Nanobody variants against a ComF family protein

The target was a ComF family protein from Cyanophyceae, or possibly one domain of it. The site was a patch of helices and adjoining loops, with exposed leucines among charged and polar side chains.

Target sequence: MRQRQRYWRGSLPLFPWGYYQQDLKRAIATMKYNNQPELGALFGQWLALSWLESRIVERLPLQIVPVPLHRDKLKSRGFNQAALIAEGFCRALELPLAPAGLIRQRPTQSMFHLSLTERQANLENAFCLGHGLERQRWLLLCDDIYTTGTTARSAATVLRKAGYKVLGIITVAVALPDQLADPTVKAASIKASVHSTTAP

Starting nanobody (VHH): QGQLVESGGGLVQPGGSLRLSCADAGSIDIYTVLAWYRQAPGKERELVARIISDRRITYADFVKGRFTISRDNAKSTLYLQMNSLKPEDTAMYYCARRDILLPGSEYYWGQGTRVTVSA

The two are predicted to dock like this:
Amino acid sequence: MRQRQRYWRGSLPLFPWGYYQQDLKRAIATMKYNNQPELGALFGQWLALSWLESRIVERLPLQIVPVPLHRDKLKSRGFNQAALIAEGFCRALELPLAPAGLIRQRPTQSMFHLSLTERQANLENAFCLGHGLERQRWLLLCDDIYTTGTTARSAATVLRKAGYKVLGIITVAVALPDQLADPTVKAASIKASVHSTTAP
Amino acid sequence: QGQLVESGGGLVQPGGSLRLSCADAGSIDIYTVLAWYRQAPGKERELVARIISDRRITYADFVKGRFTISRDNAKSTLYLQMNSLKPEDTAMYYCARRDILLPGSEYYWGQGTRVTVSA
Repeated sequence: MRQRQRYWRGSLPLFPWGYYQQDLKRAIATMKYNNQPELGALFGQWLALSWLESRIVERLPLQIVPVPLHRDKLKSRGFNQAALIAEGFCRALELPLAPAGLIRQRPTQSMFHLSLTERQANLENAFCLGHGLERQRWLLLCDDIYTTGTTARSAATVLRKAGYKVLGIITVAVALPDQLADPTVKAASIKASVHSTTAP
Repeated sequence: QGQLVESGGGLVQPGGSLRLSCADAGSIDIYTVLAWYRQAPGKERELVARIISDRRITYADFVKGRFTISRDNAKSTLYLQMNSLKPEDTAMYYCARRDILLPGSEYYWGQGTRVTVSA
């Protein structure tokens, strides 16, 4: 029996597609820095196929919530890769999306005297509720890369404090085990829940 | 690409039952999305039921437990068991298929089978 350990358990379950290395690392960089946003839909498609093969949450009513991109990065890049990945995932599985369900906090008056760099640091993981979230559905966060987990946990905390159910987070990539700074990710979970980009 | 052929429609009294079938020449697997849609005169085509991977089933709100979607992968056949039929269920019923493996895939449609519910 193929196992259902294609995800990692913890306070916020993680469902990665592959390791952030080699061809996958280059593909993500191409999307972000070479202005090829169409790769986001393909990543979403790949993630959807992996999700079906895992059969992890086959009967739960889901709603997908992309992690919002920093405003400055959105202006320079022109798109939010997490939103594009979430769109591809939702289109493949015909799931509802809340594209503005979570938003970044704006600078406050108390930040008036901070430099641009300092303001960006203070807002790095500062989220608030947006619109379109459905209380009867389990929310599934979506982002491109999982590294420390700080962003994902901050987003999940905001949603949970507002009374929403958060199942976990899907990502295209997770940091390599020797580079992963999230102590809640165990070696067994990483081995069970990650797919290679070069796999047949 | 397979050809979707619906059957099992007809005239039935309110409260009656019908079983729709949809034959598909292509193979059905975990990547196959199969659905029933319907279209009443003057209305837009609407989802009735959808099944992905034998386990992910979605019903429209108006179904309210009266219909059951199922598939037989060995026979490449999709079914819709329709019970407690009402006059508002009168419509053309369409079988639809989409293959998730194909990026950007769209539904393929059959010709439809007519269901009429009248006293």

All structures and binding effects here were computed, and none was measured. Numbering runs sequentially along each chain, with no antibody scheme.

In the starting model, the binder's CDR1 loop lay against target Leu49 and Glu53. CDR2 reached target Leu52, Arg55, Glu58, Leu93 and Glu94, while CDR3 met Gln45, Leu49, Arg91, Ala92 and Glu94. Each mutant was made from and compared with the working design, the best sequence up to that point.

S53G with R56T, both in CDR2, left predicted binding about the same. Binder Ser53 had hydrogen-bonded to target Arg55, and binder Arg56 had only grazed target Trp51, Val57 and Glu58. Neither replacement held a steady contact, suggesting that those interactions were dispensable. The start remained the working design.

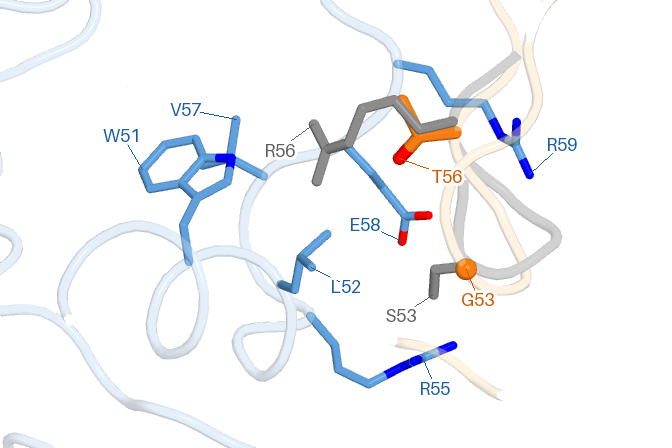
S53G and R56T near target Trp51, Arg55 and Glu58, with old side chains gray, new ones orange and target residues blue. Here and below, any dashes link polar atoms that lie close in one sampled model; the description keeps to bonds found in a majority of the models.

S53M with Y107I was predicted to weaken binding greatly. Besides the serine's hydrogen bond, the pair gave up binder Tyr107 in CDR3, which had packed against target Glu94 and hydrogen-bonded to it. The mutant could not be placed reliably on the target and was dropped.

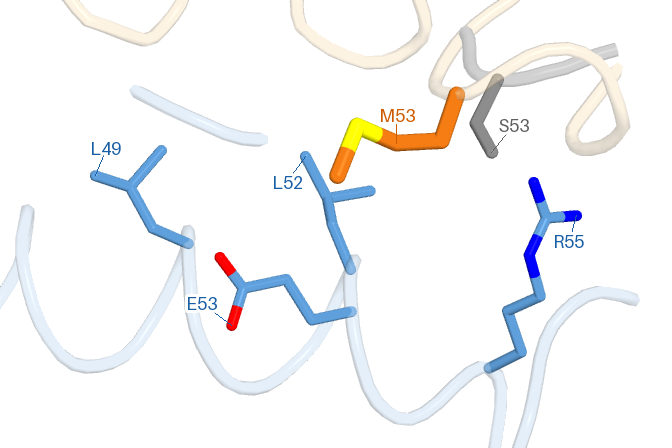
S53M beside target Leu49, Leu52, Glu53 and Arg55.

Y107K alone also sharply weakened predicted binding and was not kept. Lysine might have paired with target Glu94, but no dependable complex emerged. The tyrosine's ring and hydroxyl apparently supplied something that a flexible positive side chain could not.

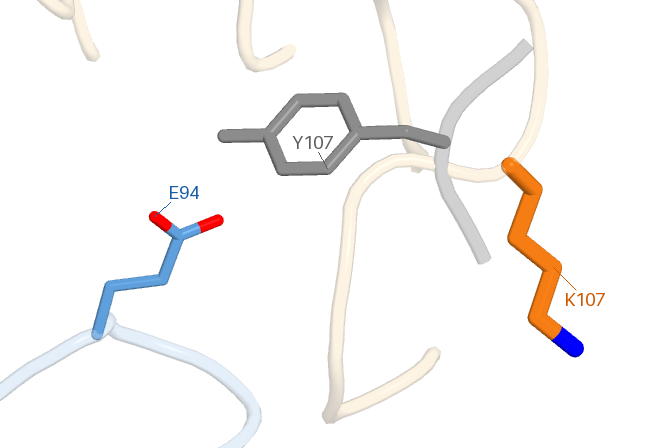
Y107K beside target Glu94.

R55G was predicted to weaken binding severely. Binder Arg55 had packed against target Arg55, despite their like charges, and formed a salt bridge with target Glu58. Glycine offers neither interaction, and losing the arginine near Glu58 may explain why the binding mode became uncertain. The arginine stayed.

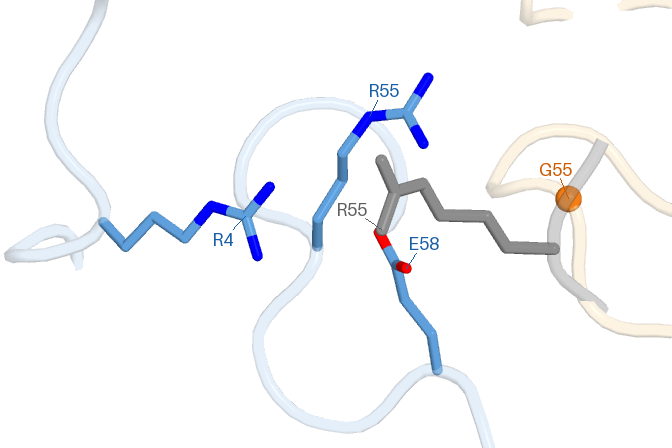
R55G with target Arg4, Arg55 and Glu58.

In CDR1, I30Y with V33H made predicted binding far weaker. Binder Ile30 had rested on target Glu53, and binder Val33 had just brushed target Glu94. Both replacements are bulkier and may have crowded the interface, though there was no trustworthy model to confirm it. Neither was kept.

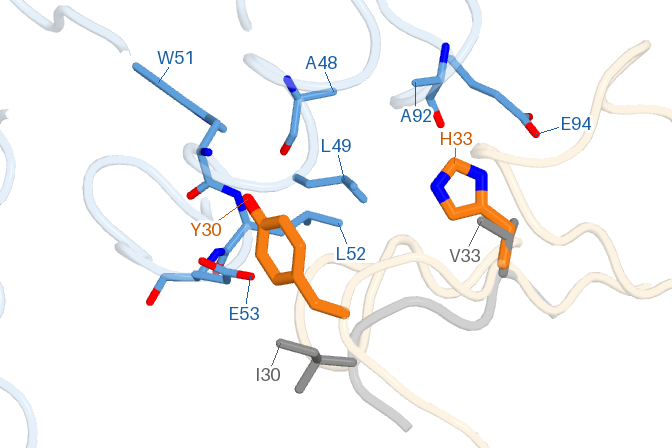
I30Y and V33H among target Leu49, Leu52, Glu53 and Glu94.

Y31W with I52L was predicted to weaken binding by a wide margin and was set aside. Binder Tyr31 had lain against target Leu49 and Glu53, hydrogen-bonding to the latter, while binder Ile52 had sat on target Leu52 and Leu93. The mutant found no convincing fit. Since both changes conserved general character, the hydroxyl or the exact side-chain shapes probably mattered.

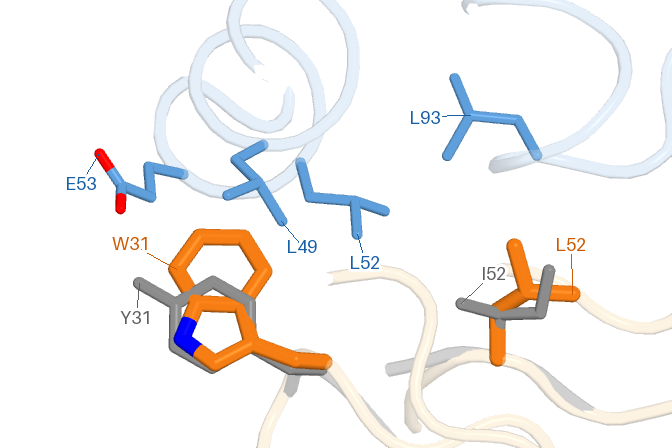
Y31W and I52L with target Leu49, Leu52, Glu53 and Leu93.

R98N in CDR3 brought a large loss of predicted binding. Binder Arg98 had hydrogen-bonded to the backbone of target Arg91 and Ala92, packed against Ala92 and formed a salt bridge with Glu94. Short, neutral asparagine presumably could not span those partners, and the mutant was discarded without a reliable placement.

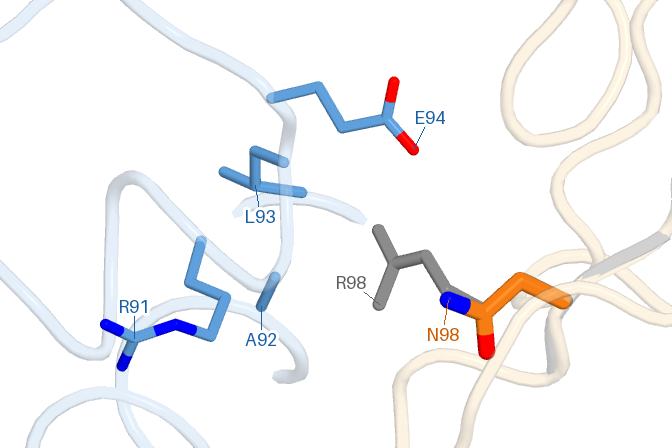
R98N facing target Arg91, Ala92, Leu93 and Glu94.

I52T with R56S was likewise predicted to weaken binding greatly, and its complex was poorly defined. Binder Arg56 had been marginal, so putting a smaller, polar threonine against target Leu52 and Leu93 seemed the likelier cause, although that change was not tested alone. The pair was dropped.

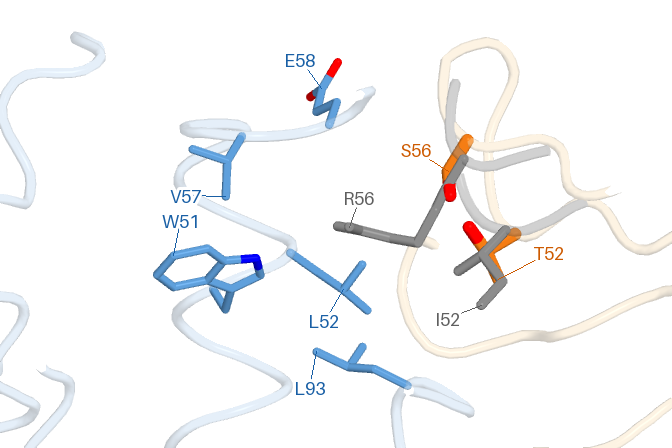
I52T and R56S near target Trp51, Leu52, Glu58 and Leu93.

With S53A and R98L, predicted binding again fell steeply, leaving the start as the working design. No credible arrangement was found. Alanine lacks the hydroxyl that had met target Arg55, and leucine cannot reproduce the arginine's hydrogen bonds or its salt bridge to target Glu94. Given R98N, the second change could have been enough.

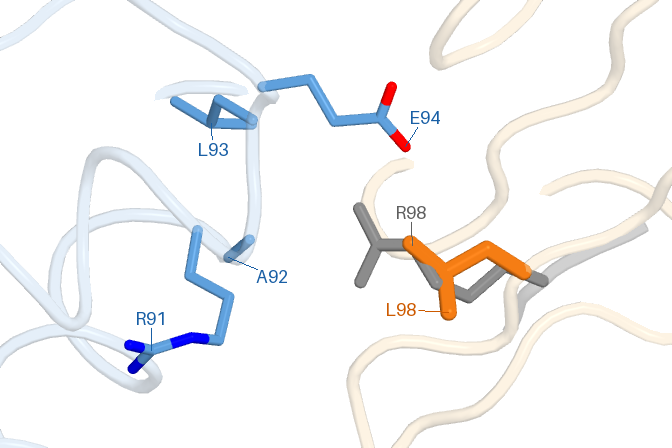
R98L beside the target stretch from Arg91 to Glu94.

V33A with P103Q was predicted to strengthen binding, and this mutant became the working design. In CDR3, Pro103 had only skimmed target Leu42 and Gln45, whereas the longer Gln103 packed against both. Binder Ala33, like the valine, hardly reached target Glu94, and binder Ile100 shifted its packing from target Leu49 to Leu52. The glutamine's contacts offered a plausible explanation, but the two changes were not separated.

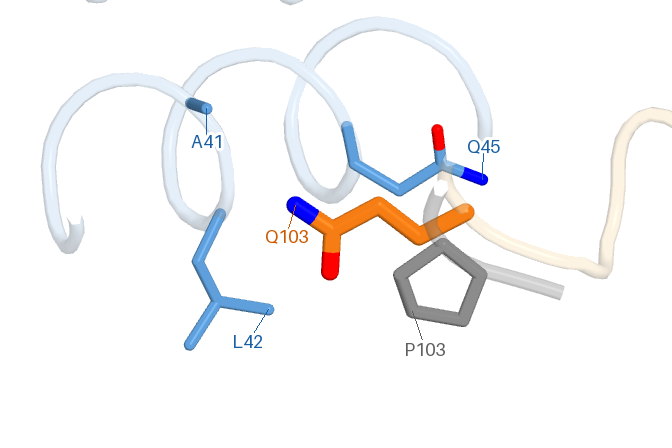
P103Q with target Ala41, Leu42 and Gln45.

On that background, R55Q with I100V was predicted to weaken binding severely. Binder Arg55 had been leaning on target Glu58, while binder Ile100 had packed against target Leu52 and Ala92 and bonded through its backbone to Gln45. Lost charge or reduced hydrophobic bulk could each have contributed. The mutant had no settled position and was not retained.

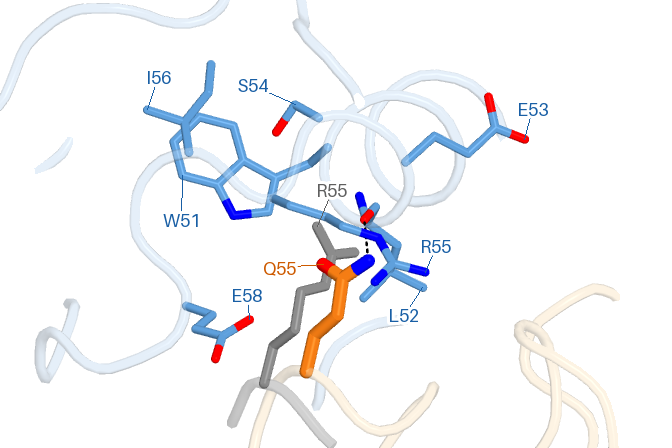
R55Q near target Leu52, Arg55 and Glu58.

S53G, this time alone, strengthened predicted binding and joined the working design. Binder Ser53 had by then lost its hydrogen bond and only grazed target Leu52, and glycine made no lasting contact. The contacts did not explain the gain, though glycine may have let CDR2 adopt a more favorable shape.

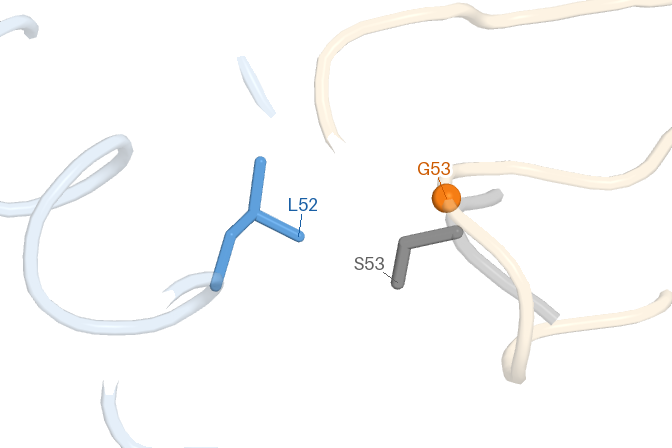
S53G beside target Leu52.

R55D with R56N was predicted to weaken binding greatly and was dropped. Binder Arg55 had been lightly touching target Arg55 and Glu58, and binder Arg56 had come to rest on target Leu95. No firm model resulted, but removing both positive charges and placing an acid near Glu58 could have caused repulsion.

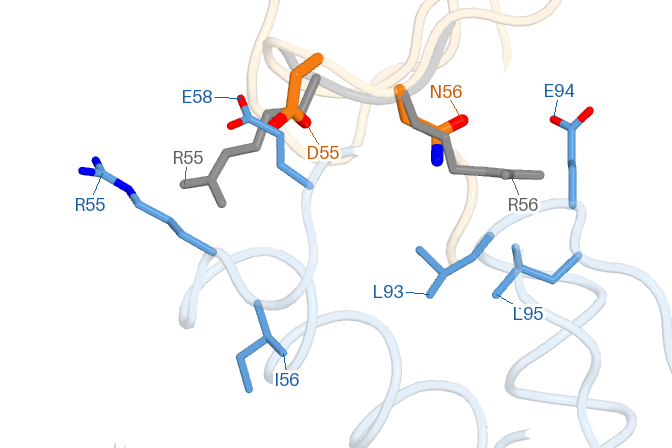
R55D and R56N with target Arg55, Glu58, Leu93 and Leu95.

D54R with R55S was predicted to strengthen binding, and both changes were carried forward. Binder Asp54 had made no steady contact. Arg54 hydrogen-bonded to the backbone of target Leu52 and Ser54, formed a salt bridge with Glu58, and packed against both Glu58 and the like-charged target Arg55. Binder Ser55 replaced a glancing contact with a hydrogen bond to Glu58, and binder Arg56 gained one to the backbone of target Leu93. The new arginine seemed to take over its neighbor's role, which would explain why giving up binder Arg55 was tolerated here.

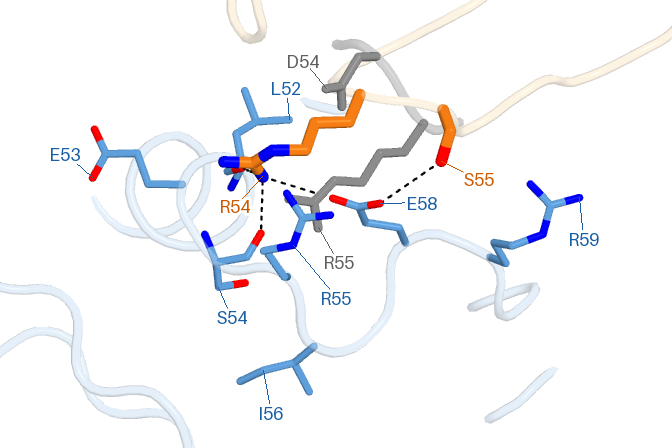
D54R and R55S among target Leu52, Ser54, Arg55 and Glu58.

For R50H with R56I, predicted binding was far weaker. Binder Arg50 in CDR2 had formed a salt bridge with target Glu94, and binder Arg56 had engaged target Leu93 and Leu95. Histidine is shorter and mostly neutral, and an isoleucine side chain cannot hydrogen-bond, so either might account for the ill-defined complex. Both arginines stayed.

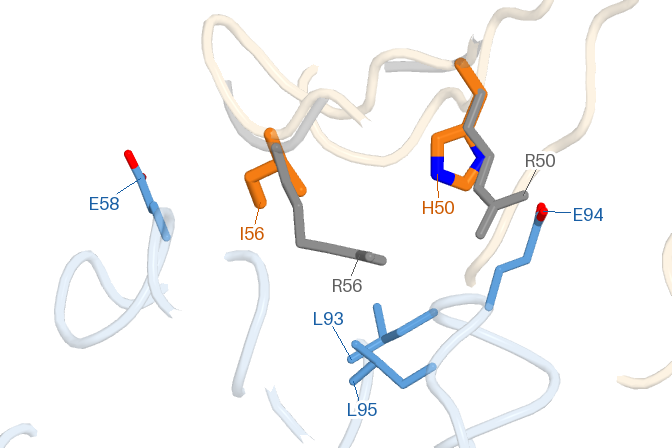
R50H and R56I with target Glu58, Leu93, Glu94 and Leu95.

S55H left predicted binding essentially unchanged and was not adopted. Where the serine had hydrogen-bonded to target Glu58, binder His55 did so through its backbone and also packed against target Arg59. With binder Arg54 present, this position seemed to have some latitude.

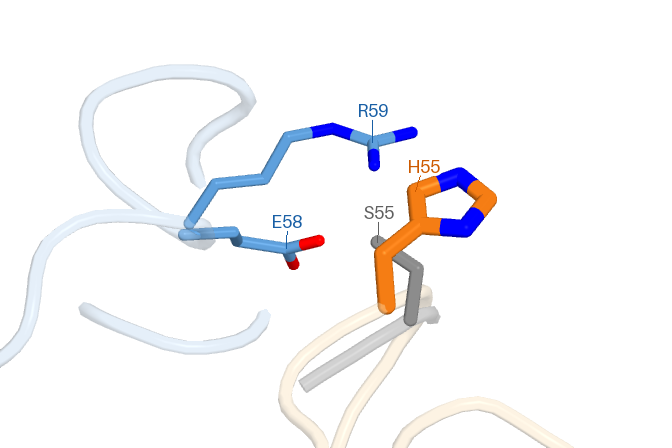
S55H beside target Glu58 and Arg59.

Y31R with R50D was predicted to weaken binding sharply and was rejected. It removed the binder's aromatic ring from target Leu49 and Glu53 and turned a salt-bridge partner of target Glu94 into an acid. Lost packing and charge repulsion were both plausible causes, but the mutant could not be positioned with confidence.

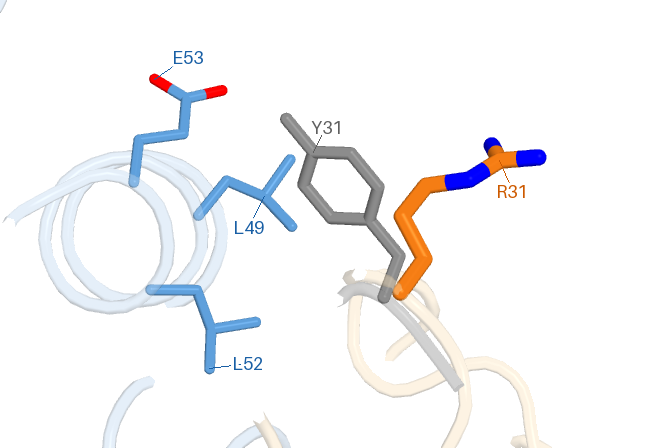
Y31R with target Leu49, Leu52 and Glu53.

The best design overall carried V33A, S53G, D54R, R55S and P103Q. It was predicted to bind far more strongly than the start, with a confidently modelled interface.

Final sequence: QGQLVESGGGLVQPGGSLRLSCADAGSIDIYTALAWYRQAPGKERELVARIIGRSRITYADFVKGRFTISRDNAKSTLYLQMNSLKPEDTAMYYCARRDILLQGSEYYWGQGTRVTVSA

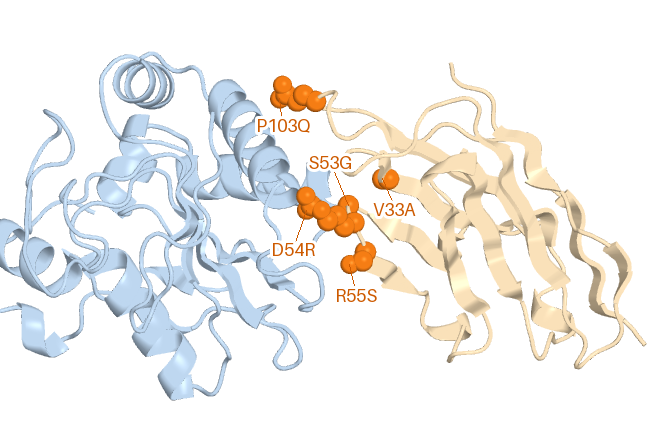
The whole final complex, with the target pale blue, the binder pale orange and side chains that differ from the start as orange spheres.

Taken together, the predictions favored a binder that surrounded target Glu94 with Arg50, Arg98 and Tyr107, with Arg98 also bonding to the nearby target backbone. Across the leucine patch and target Glu53, they favored keeping binder Ile30, Tyr31, Ile52, Ile100 and Leu101, although support for these came from contacts and paired changes only. Near target Glu58 they favored an arginine in CDR2, best at binder position 54 with serine or histidine at 55, alongside glycine at 53. Binder Arg56 added contacts with target Leu93 and Leu95. Binder Gln103, against target Leu42 and Gln45, was favored together with a small Ala33.

The clearest changes to avoid were asparagine at binder position 98, lysine at 107, and leaving both 54 and 55 without an arginine. Less directly, the predictions argued against added bulk at binder positions 30 and 33, loss of the positive charge at 50, and even conservative swaps at 31, 52 and 100.